# Side chain by side chain: a minibinder for a DUF86 protein

The target is a bacterial DUF86 domain-containing protein.

Target sequence: MTDDVVLNKKESVERCVRQIRNYWSLPSEVPFERDHLRQDAIALNLQRAAEQCIDLANHAVRVRRLGIPKDSREGFFLLAREGLIPSRLASLMAGMVGFRNVLVHQYQELDLAVLTEVVEHRLEDLLEFTDWILRLEDRKEKEEETP

Starting minibinder sequence: MTKEKIEKLKEIIKETQRVQANLKKNKSFSEEDVKEFKELVDEYAELTGMKEMFELLPYTTDVEVASNSIDFFLNFATNVLKILEKKLQ

Folding the sequences together gives this model.
């Protein structure tokens, strides 16, 4: 039986990703570099998705008693260290959380380039992470059922 | 973003690609290699302000883990460079 908390947070990440894609694809006469409302809407949804992924990682760490994460990124590395998610994915997730912190400051040209890279190529990594956590939850339930 | 900064980013990427190629060829990654990779990432982070993006990457002599860290950095940096160069056209 799948944990309702995990399913709810996964669905929240999926909703955030859909919103980002919707804002990204909106027709606009204003270039993205000058479209501060759209920039902020995308950044806010990315921040929300990252927060849900932090919560998912920390949930999995807590359920499996892997330690107490010292910051918002350590949960990803604790899971990777135990072989529960790929180390590549842990690095991507930690980087996304780190980029979230940059987004609270004034955007520079380079920050917008990084945001563009995330929107165009990295949103599937967020979804992949949520799938890994769901599989871990299902695997944990089966392990408890099989002595 | 100046053309001088972009050329520095290209140089960092080129040198990191050399580090990656040597890792793949030698199937080993020494402590000196780890230091060189970390220095390249730190230089990139200083130029770009992206220190938090890379500070928790594993910097280790384990070949598989090091390869993954280098792949992450290079993939990110090259794609960002392409976006920056596209805007200059």

Nothing here is measured: every structure and every effect on binding is a computed prediction.

## The binder's fourth helix

Trial 1. True or false: compared with the starting design, V80I in the binder changes predicted binding very little.

Result: True. Binder V80 rests against the target's V114 and E117, and isoleucine keeps both neighbors while also reaching target A113. The extra carbon adds contact without any clear benefit. The starting design remains the parent, meaning the best design so far, on which the next change is made.

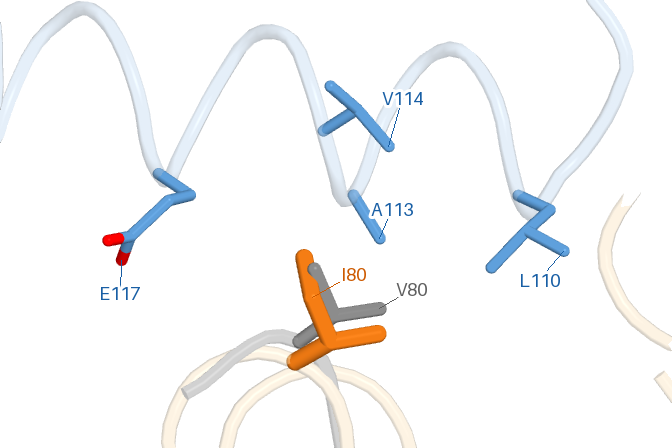
The binder's V80I change, with the old side chain in gray, the new one in orange, and target residues L110, A113, V114 and E117 in blue. Here and below, any dashes link polar atoms that lie close in one sampled model; the text follows the consensus of the predictions, so the two can differ.

Trial 2. What is the verdict on F76I, a turn earlier in the same helix?

Result: Detrimental to predicted binding, so the parent stays. Binder F76 lies against target V114, whereas the isoleucine variant cannot be placed reliably on the target. Both side chains are hydrophobic, which suggests that the ring's reach or flat shape matters too.

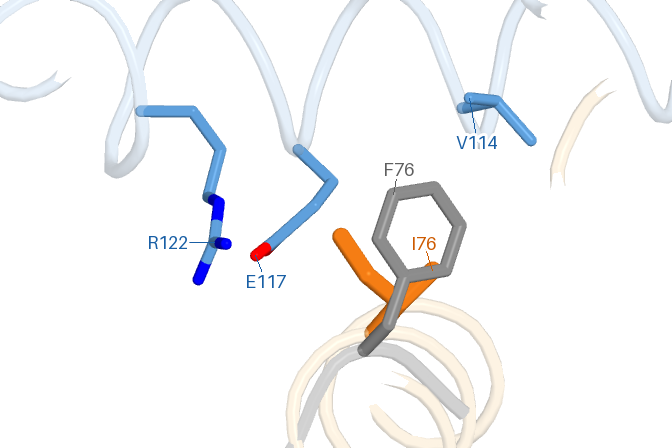
F76I on the binder, beside target V114, E117 and R122.

Trial 3. If we swap in N75T and F76L together, does the binder hold onto the target any differently?

Result: Yes, it is predicted to lose some hold, and neither change is kept. In the parent, N75 only grazes target R122, while F76 meets target V114. The variant has no trustworthy bound structure to inspect. Another aliphatic replacement faring poorly fits a preference for the ring at 76, although threonine, a poor helix former, may share the blame.

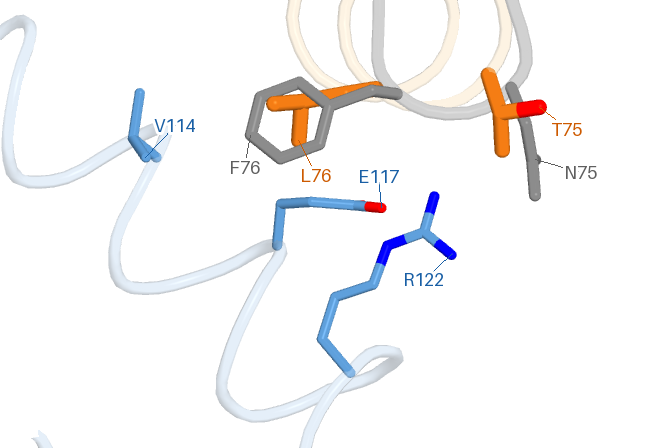
The binder's F76L and N75T, with target V114, E117 and R122.

Trial 4. True or false: F72W strengthens binding to the target.

Result: False; predicted binding is essentially unchanged. Either ring at this fourth-helix position leans on target L92, though in the variant binder V80 loses touch with target V114. The patch around L92 seems to accept a larger aromatic group without rewarding it. The parent keeps F72.

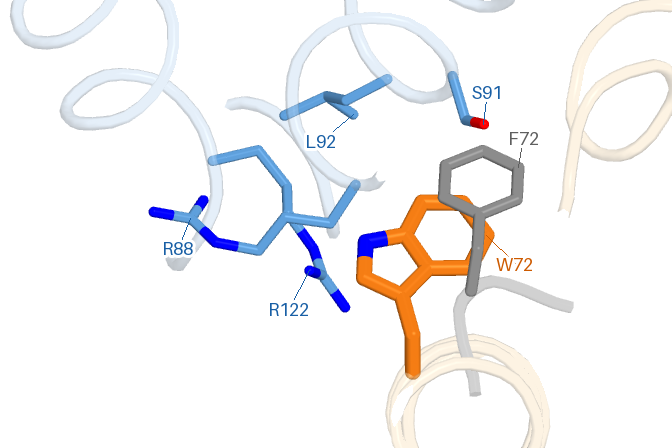
F72W on the binder, near target R88, S91, L92 and R122.

## The third helix, its loop and the end of the fourth helix

Trial 5. Does the variant with L56G and L84A retain less affinity than the parent?

Result: No, its predicted affinity is higher. Binder L56, in the loop after the third helix, sits against target R73 and F77, and glycine merely skims those residues and target A94. On the fourth helix, L84 contacts target E109, L110 and A113, while alanine just brushes A113. Binder M1 and T48 also come away from target L110, and K87 stops resting on target E33.

These lost contacts do not explain the gain. Smaller side chains might let the binder settle differently, but neither change can be credited alone. Both enter the new parent.

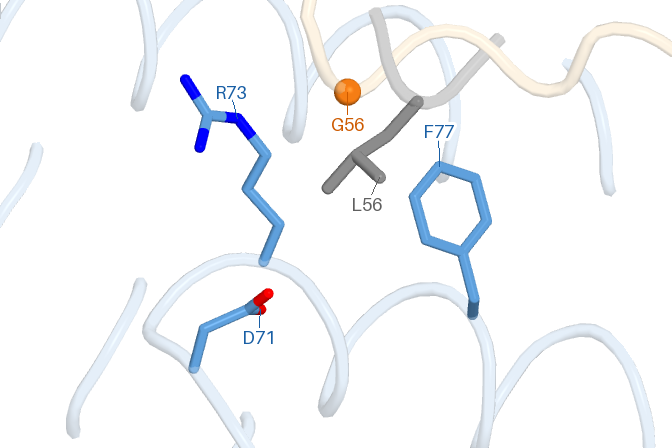
L56G in the binder's loop, with target D71, R73 and F77.

Trial 6. True or false: E52H with M53S, both in the third helix, changes binding very little.

Result: False; predicted binding deteriorates sharply, and the pair is dropped. The parent's E52 has a backbone hydrogen bond with target R73, lies against target N101 and hydrogen bonds to target H105. Next door, M53 covers target G95 and F99. No dependable binding arrangement emerges for the variant. It gives up a charged hydrogen bond acceptor and a hydrophobic side chain at once, and either loss could be responsible.

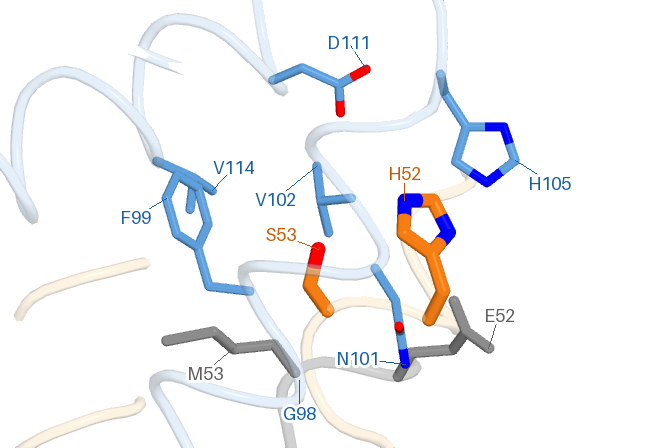
The binder's E52H and M53S, with target residues including F99, N101, V102 and H105.

Trial 7. What is the verdict on E55Q combined with I83A?

Result: Detrimental in the prediction, so the parent stands. Binder position 55, on the third helix, makes only glancing contact with target R73 as either glutamate or glutamine. On the fourth helix, I83 spans target A113, T116 and E117, but alanine no longer reaches E117. The shorter side chain is a plausible cause, although removing a negative charge near an arginine could also contribute.

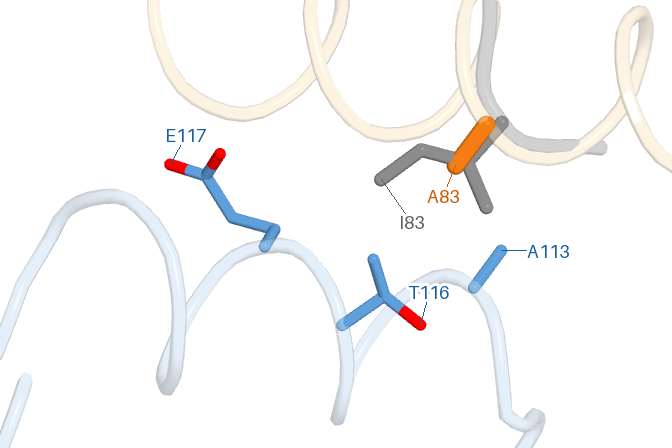
I83A on the binder, opposite target A113, T116 and E117.

Trial 8. If we swap in M50G and I83Q, does the binder's hold change?

Result: Yes, the modelled hold weakens, and both changes are discarded. Binder M50, on the third helix, nestles among target F99, V102 and V114, whereas glycine scarcely reaches target V102 and Q106. Glutamine at 83 keeps target T116 but gives up A113 and E117. Elsewhere, binder M53 leaves target G95, while M1 gains target D111 and F76 gains target V118. These additions apparently fail to offset thinner hydrophobic contact at the changed positions.

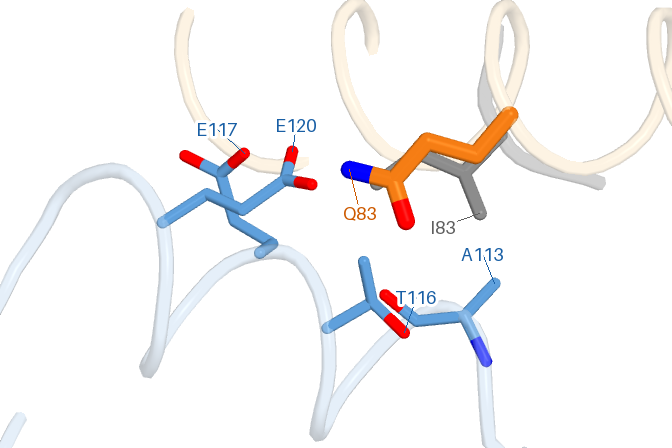
I83Q on the binder, with target A113, T116, E117 and E120.

Trial 9. True or false: M50L together with P58V strengthens binding.

Result: True, predicted binding improves, and this variant becomes the parent. Leucine at 50 retains target V102 and V114 but lacks methionine's contact with F99. In the loop, valine rests on target F77 just as proline does, and binder M53 loses target G95. The contacts offer no obvious reason for the gain. Leucine is less flexible than methionine, and replacing proline frees the backbone, so either change might improve the fit.

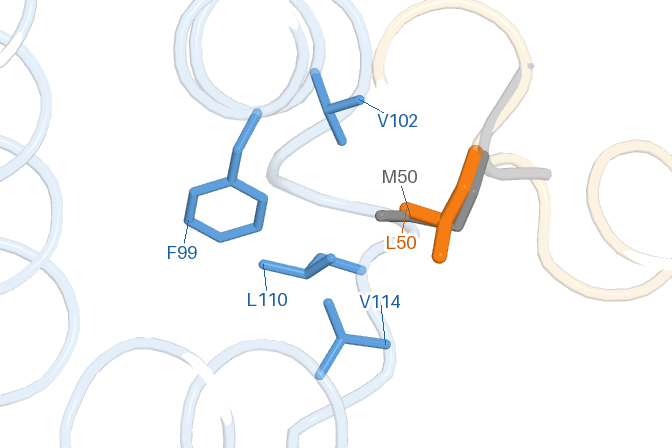
M50L on the binder, among target F99, V102, L110 and V114.

## Facing the target's G98 to H105 stretch

Trial 10. Does the M53E variant retain less affinity than the parent?

Result: Yes, it is predicted to retain far less, so M53 stays. In this parent the methionine lies across target G98 and F99, and with glutamate the binder has no convincing placement. A glycine beside a phenylalanine offers a shallow, largely nonpolar surface. A carboxylate there would probably have to shed water with little in return.

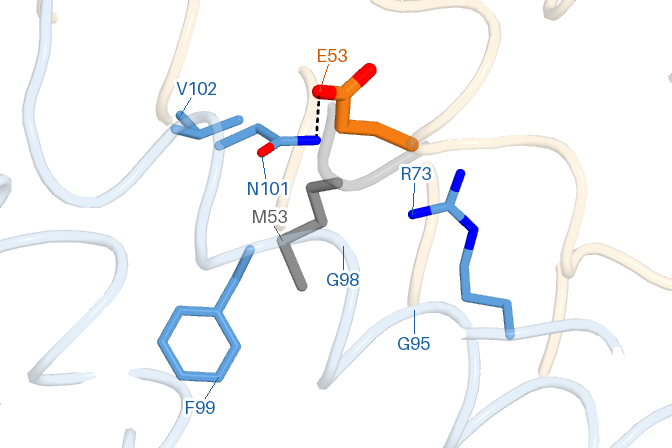
M53E on the binder, with target residues including G95, G98, F99 and V102.

Trial 11. True or false: compared with the parent, E52W changes binding very little.

Result: False; computed binding falls a long way, and E52 is retained. The glutamate fits against target N101 and H105 and hydrogen bonds to the histidine. Tryptophan preserves the backbone hydrogen bond with target R73 but lies on target G98, F99 and V102 instead. Binder L50 also loses target V102, and V80 loses target A113. A broad hydrophobic ring seems a poor trade for the polar link to H105, and it may crowd L50 aside.

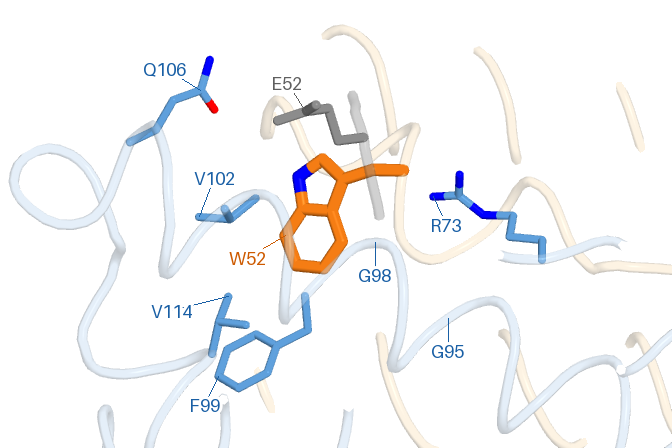
E52W on the binder, with target residues including R73, G98, F99 and V102.

Trial 12. What is the verdict on E52K plus K87I?

Result: Strongly detrimental to predicted binding, leaving the parent as it is. Binder E52 engages target R73, N101 and H105, while K87, at the end of the fourth helix, has no consistent partner. The variant's position on the target is too uncertain to interpret. Suspicion falls on E52K, which removes a hydrogen bond acceptor and brings positive charge near R73, but this trial cannot separate the two changes.

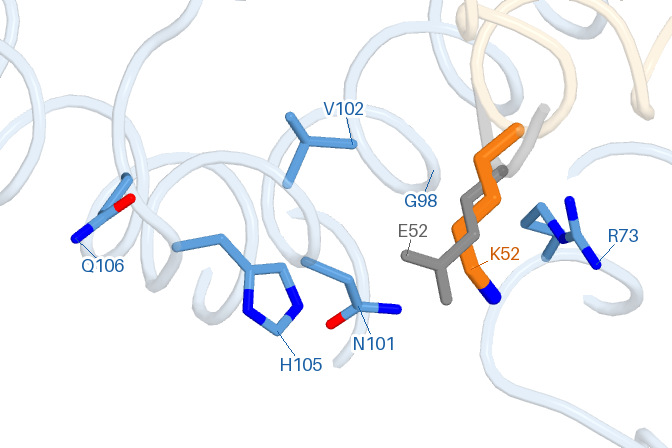
E52K on the binder, with target residues including R73, N101 and H105.

## Around the target's V102 and V114

Trial 13. If we swap V80I into the current parent, does the binder hold on any differently?

Result: Yes, it loses much of its predicted hold, so V80 stays. Valine here touches target A113, V114 and E117, but isoleucine keeps only V114. Binder T48 regains target L110, while L50 loses target V102 and E52 loses its hydrogen bond to target H105.

The same change is neutral in trial 1. The changes adopted since then may seat the binder so that extra bulk at 80 disturbs the third helix as well. Tolerance in one parent need not carry over to another.

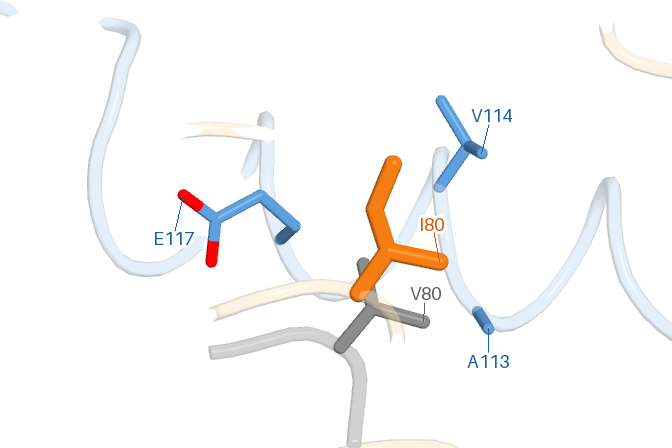
V80I on the binder, facing target A113, V114 and E117.

Trial 14. True or false: L50Y with E52H strengthens binding.

Result: False; predicted binding gets much weaker, and neither change is carried forward. The parent's L50 sits against target V102 and V114, and its E52 hydrogen bonds to target H105. The variant yields no reliable complex. Tyrosine may be too large for the space by the valines, but every variant lacking E52 has fared badly, so histidine alone could account for the drop.

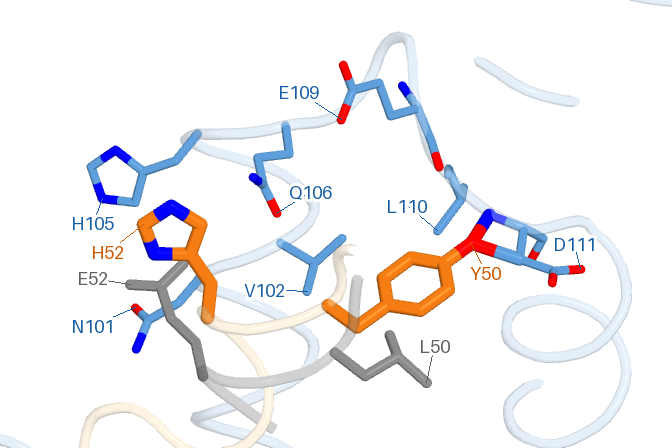
The binder's E52H and L50Y, with target residues including N101, V102, H105 and L110.

## The edges of the interface

Trial 15. Does the K87N variant retain less affinity than the parent?

Result: No, it is predicted to have more, and N87 joins the parent. Lysine at this end of the fourth helix has no stable contact with the target, and asparagine only brushes target A113. So faint a contact hardly explains the gain. Removing a long, charged side chain with no partner may help, but that is conjecture.

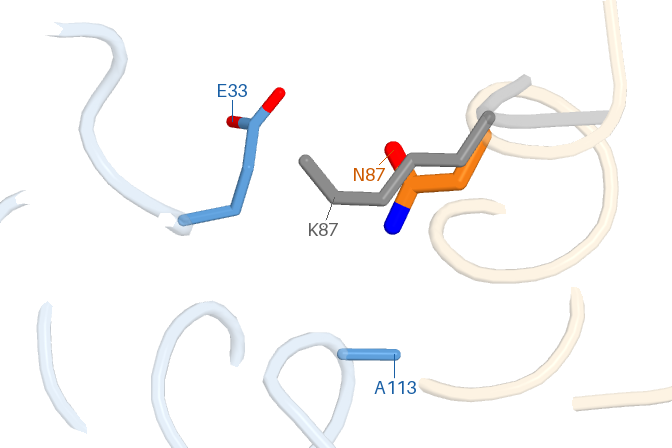
K87N on the binder, with target E33 and A113.

Trial 16. True or false: E55D with A84W changes binding very little.

Result: False; modelled binding deteriorates, and the pair is set aside. In this parent E55 forms a salt bridge with target R73, which the shorter aspartate hardly reaches. At 84, a light touch on target A113 gives way to a tryptophan hydrogen bond with target D111.

Other contacts shift too. Binder M1 loses its contact and backbone hydrogen bond with D111, and E52 loses its backbone bond with R73. Binder G49 and E52 gain backbone hydrogen bonds with target Q106, and M53 gains target V102. The new interactions seem not to repay the lost ones, and either change could be at fault.

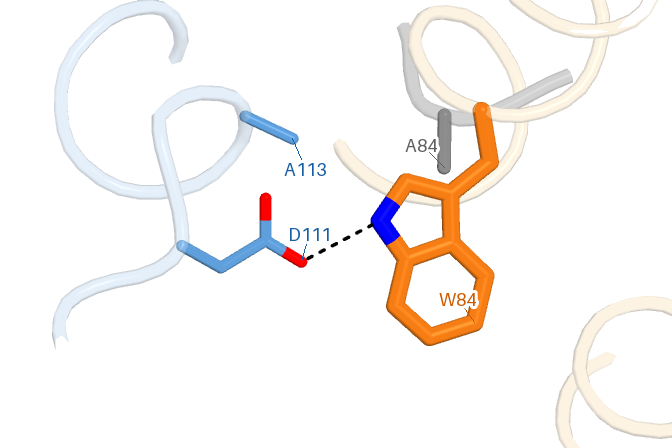
A84W on the binder, beside target D111 and A113.

Trial 17. What is the verdict on E55Y by itself?

Result: Detrimental to computed binding, so E55 remains. Tyrosine exchanges the salt bridge to target R73 for a backbone hydrogen bond with the same residue, and binder M1 again lets go of target D111. Along with the paired glutamine and aspartate trials, this suggests that position 55 benefits from both the charge and the length of glutamate.

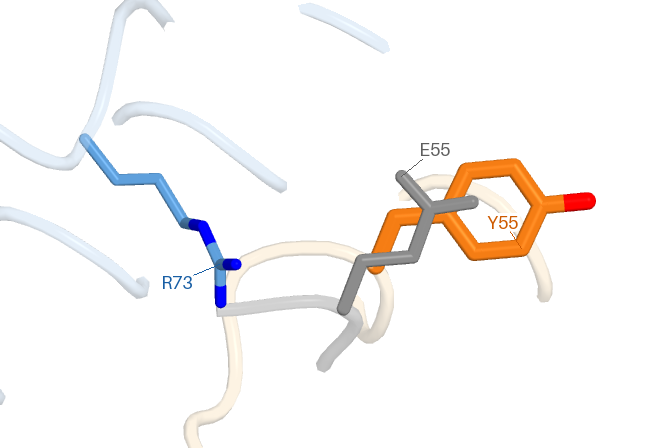
E55Y on the binder, next to target R73.

Trial 18. If we swap in N68Q, on the fourth helix, does the binder hold on any differently?

Result: Yes, it is predicted to hold on better, and the change is kept. Asparagine and glutamine both hydrogen bond to target S87. Elsewhere, binder N79 gains contact with target H121, while V58 loses target F77. Glutamine carries the same amide on a longer arm, which may preserve the bond while letting the helix sit more comfortably.

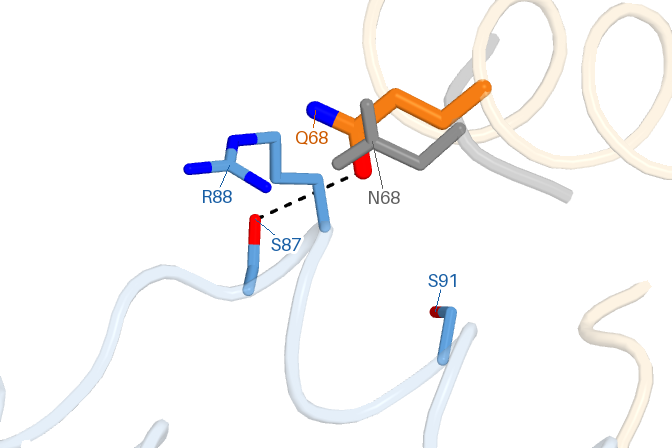
N68Q on the binder, with target S87, R88 and S91.

## The whole interface

The best design is the variant from trial 18. It carries M50L, L56G, P58V, N68Q, L84A and K87N, and is predicted to bind far better than the start, with a confidently modelled interface.

Final sequence: MTKEKIEKLKEIIKETQRVQANLKKNKSFSEEDVKEFKELVDEYAELTGLKEMFEGLVYTTDVEVASQSIDFFLNFATNVLKIAEKNLQ

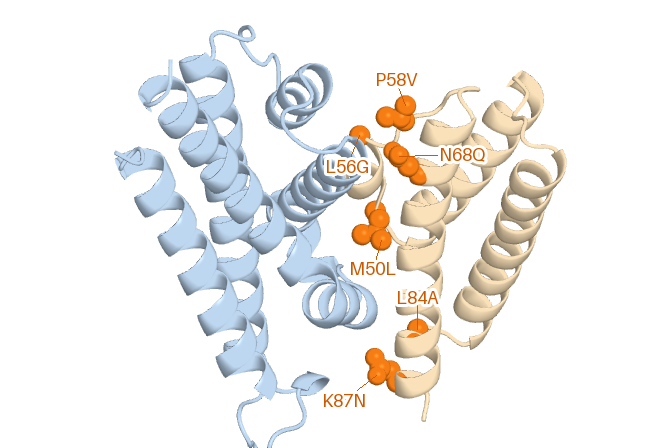
The final complex, with the target in pale blue, the binder in pale orange and the side chains that differ from the start as orange spheres.

## What this target wants from a binder

On the binder's third helix, the predictions favor hydrophobic and acidic side chains in distinct places. L50 covers target V102 and V114, and M53 covers target F99. E52 hydrogen bonds to target H105, and E55 forms a salt bridge with target R73. Positions 52 and 53 look especially sensitive, since a single change at either brings a large predicted loss.

On the fourth helix, they favor a closely sized hydrophobic face: an aromatic ring at 72 against target L92, phenylalanine at 76 and valine at 80 against target V114 and E117, and isoleucine at 83 against target A113, T116 and E117. Amides supply the flanking hydrogen bonds, from Q68 to target S87, N75 to target R122 and N79 to target E117, though only position 68 is tested alone. Asparagine is preferred to lysine at 87. Small residues at 56 and 84 are supported only as a pair, as are L50 and V58.

The predictions argue against replacing the binder's glutamates at 52 and 55, putting a negative charge at 53, trading the ring at 76 for an aliphatic chain, or enlarging V80 in the improved design. More tentatively, they disfavor stripping hydrophobic bulk from 50 and 83. Throughout, they favor side chains of suitable size and chemistry over those that simply touch more of the target.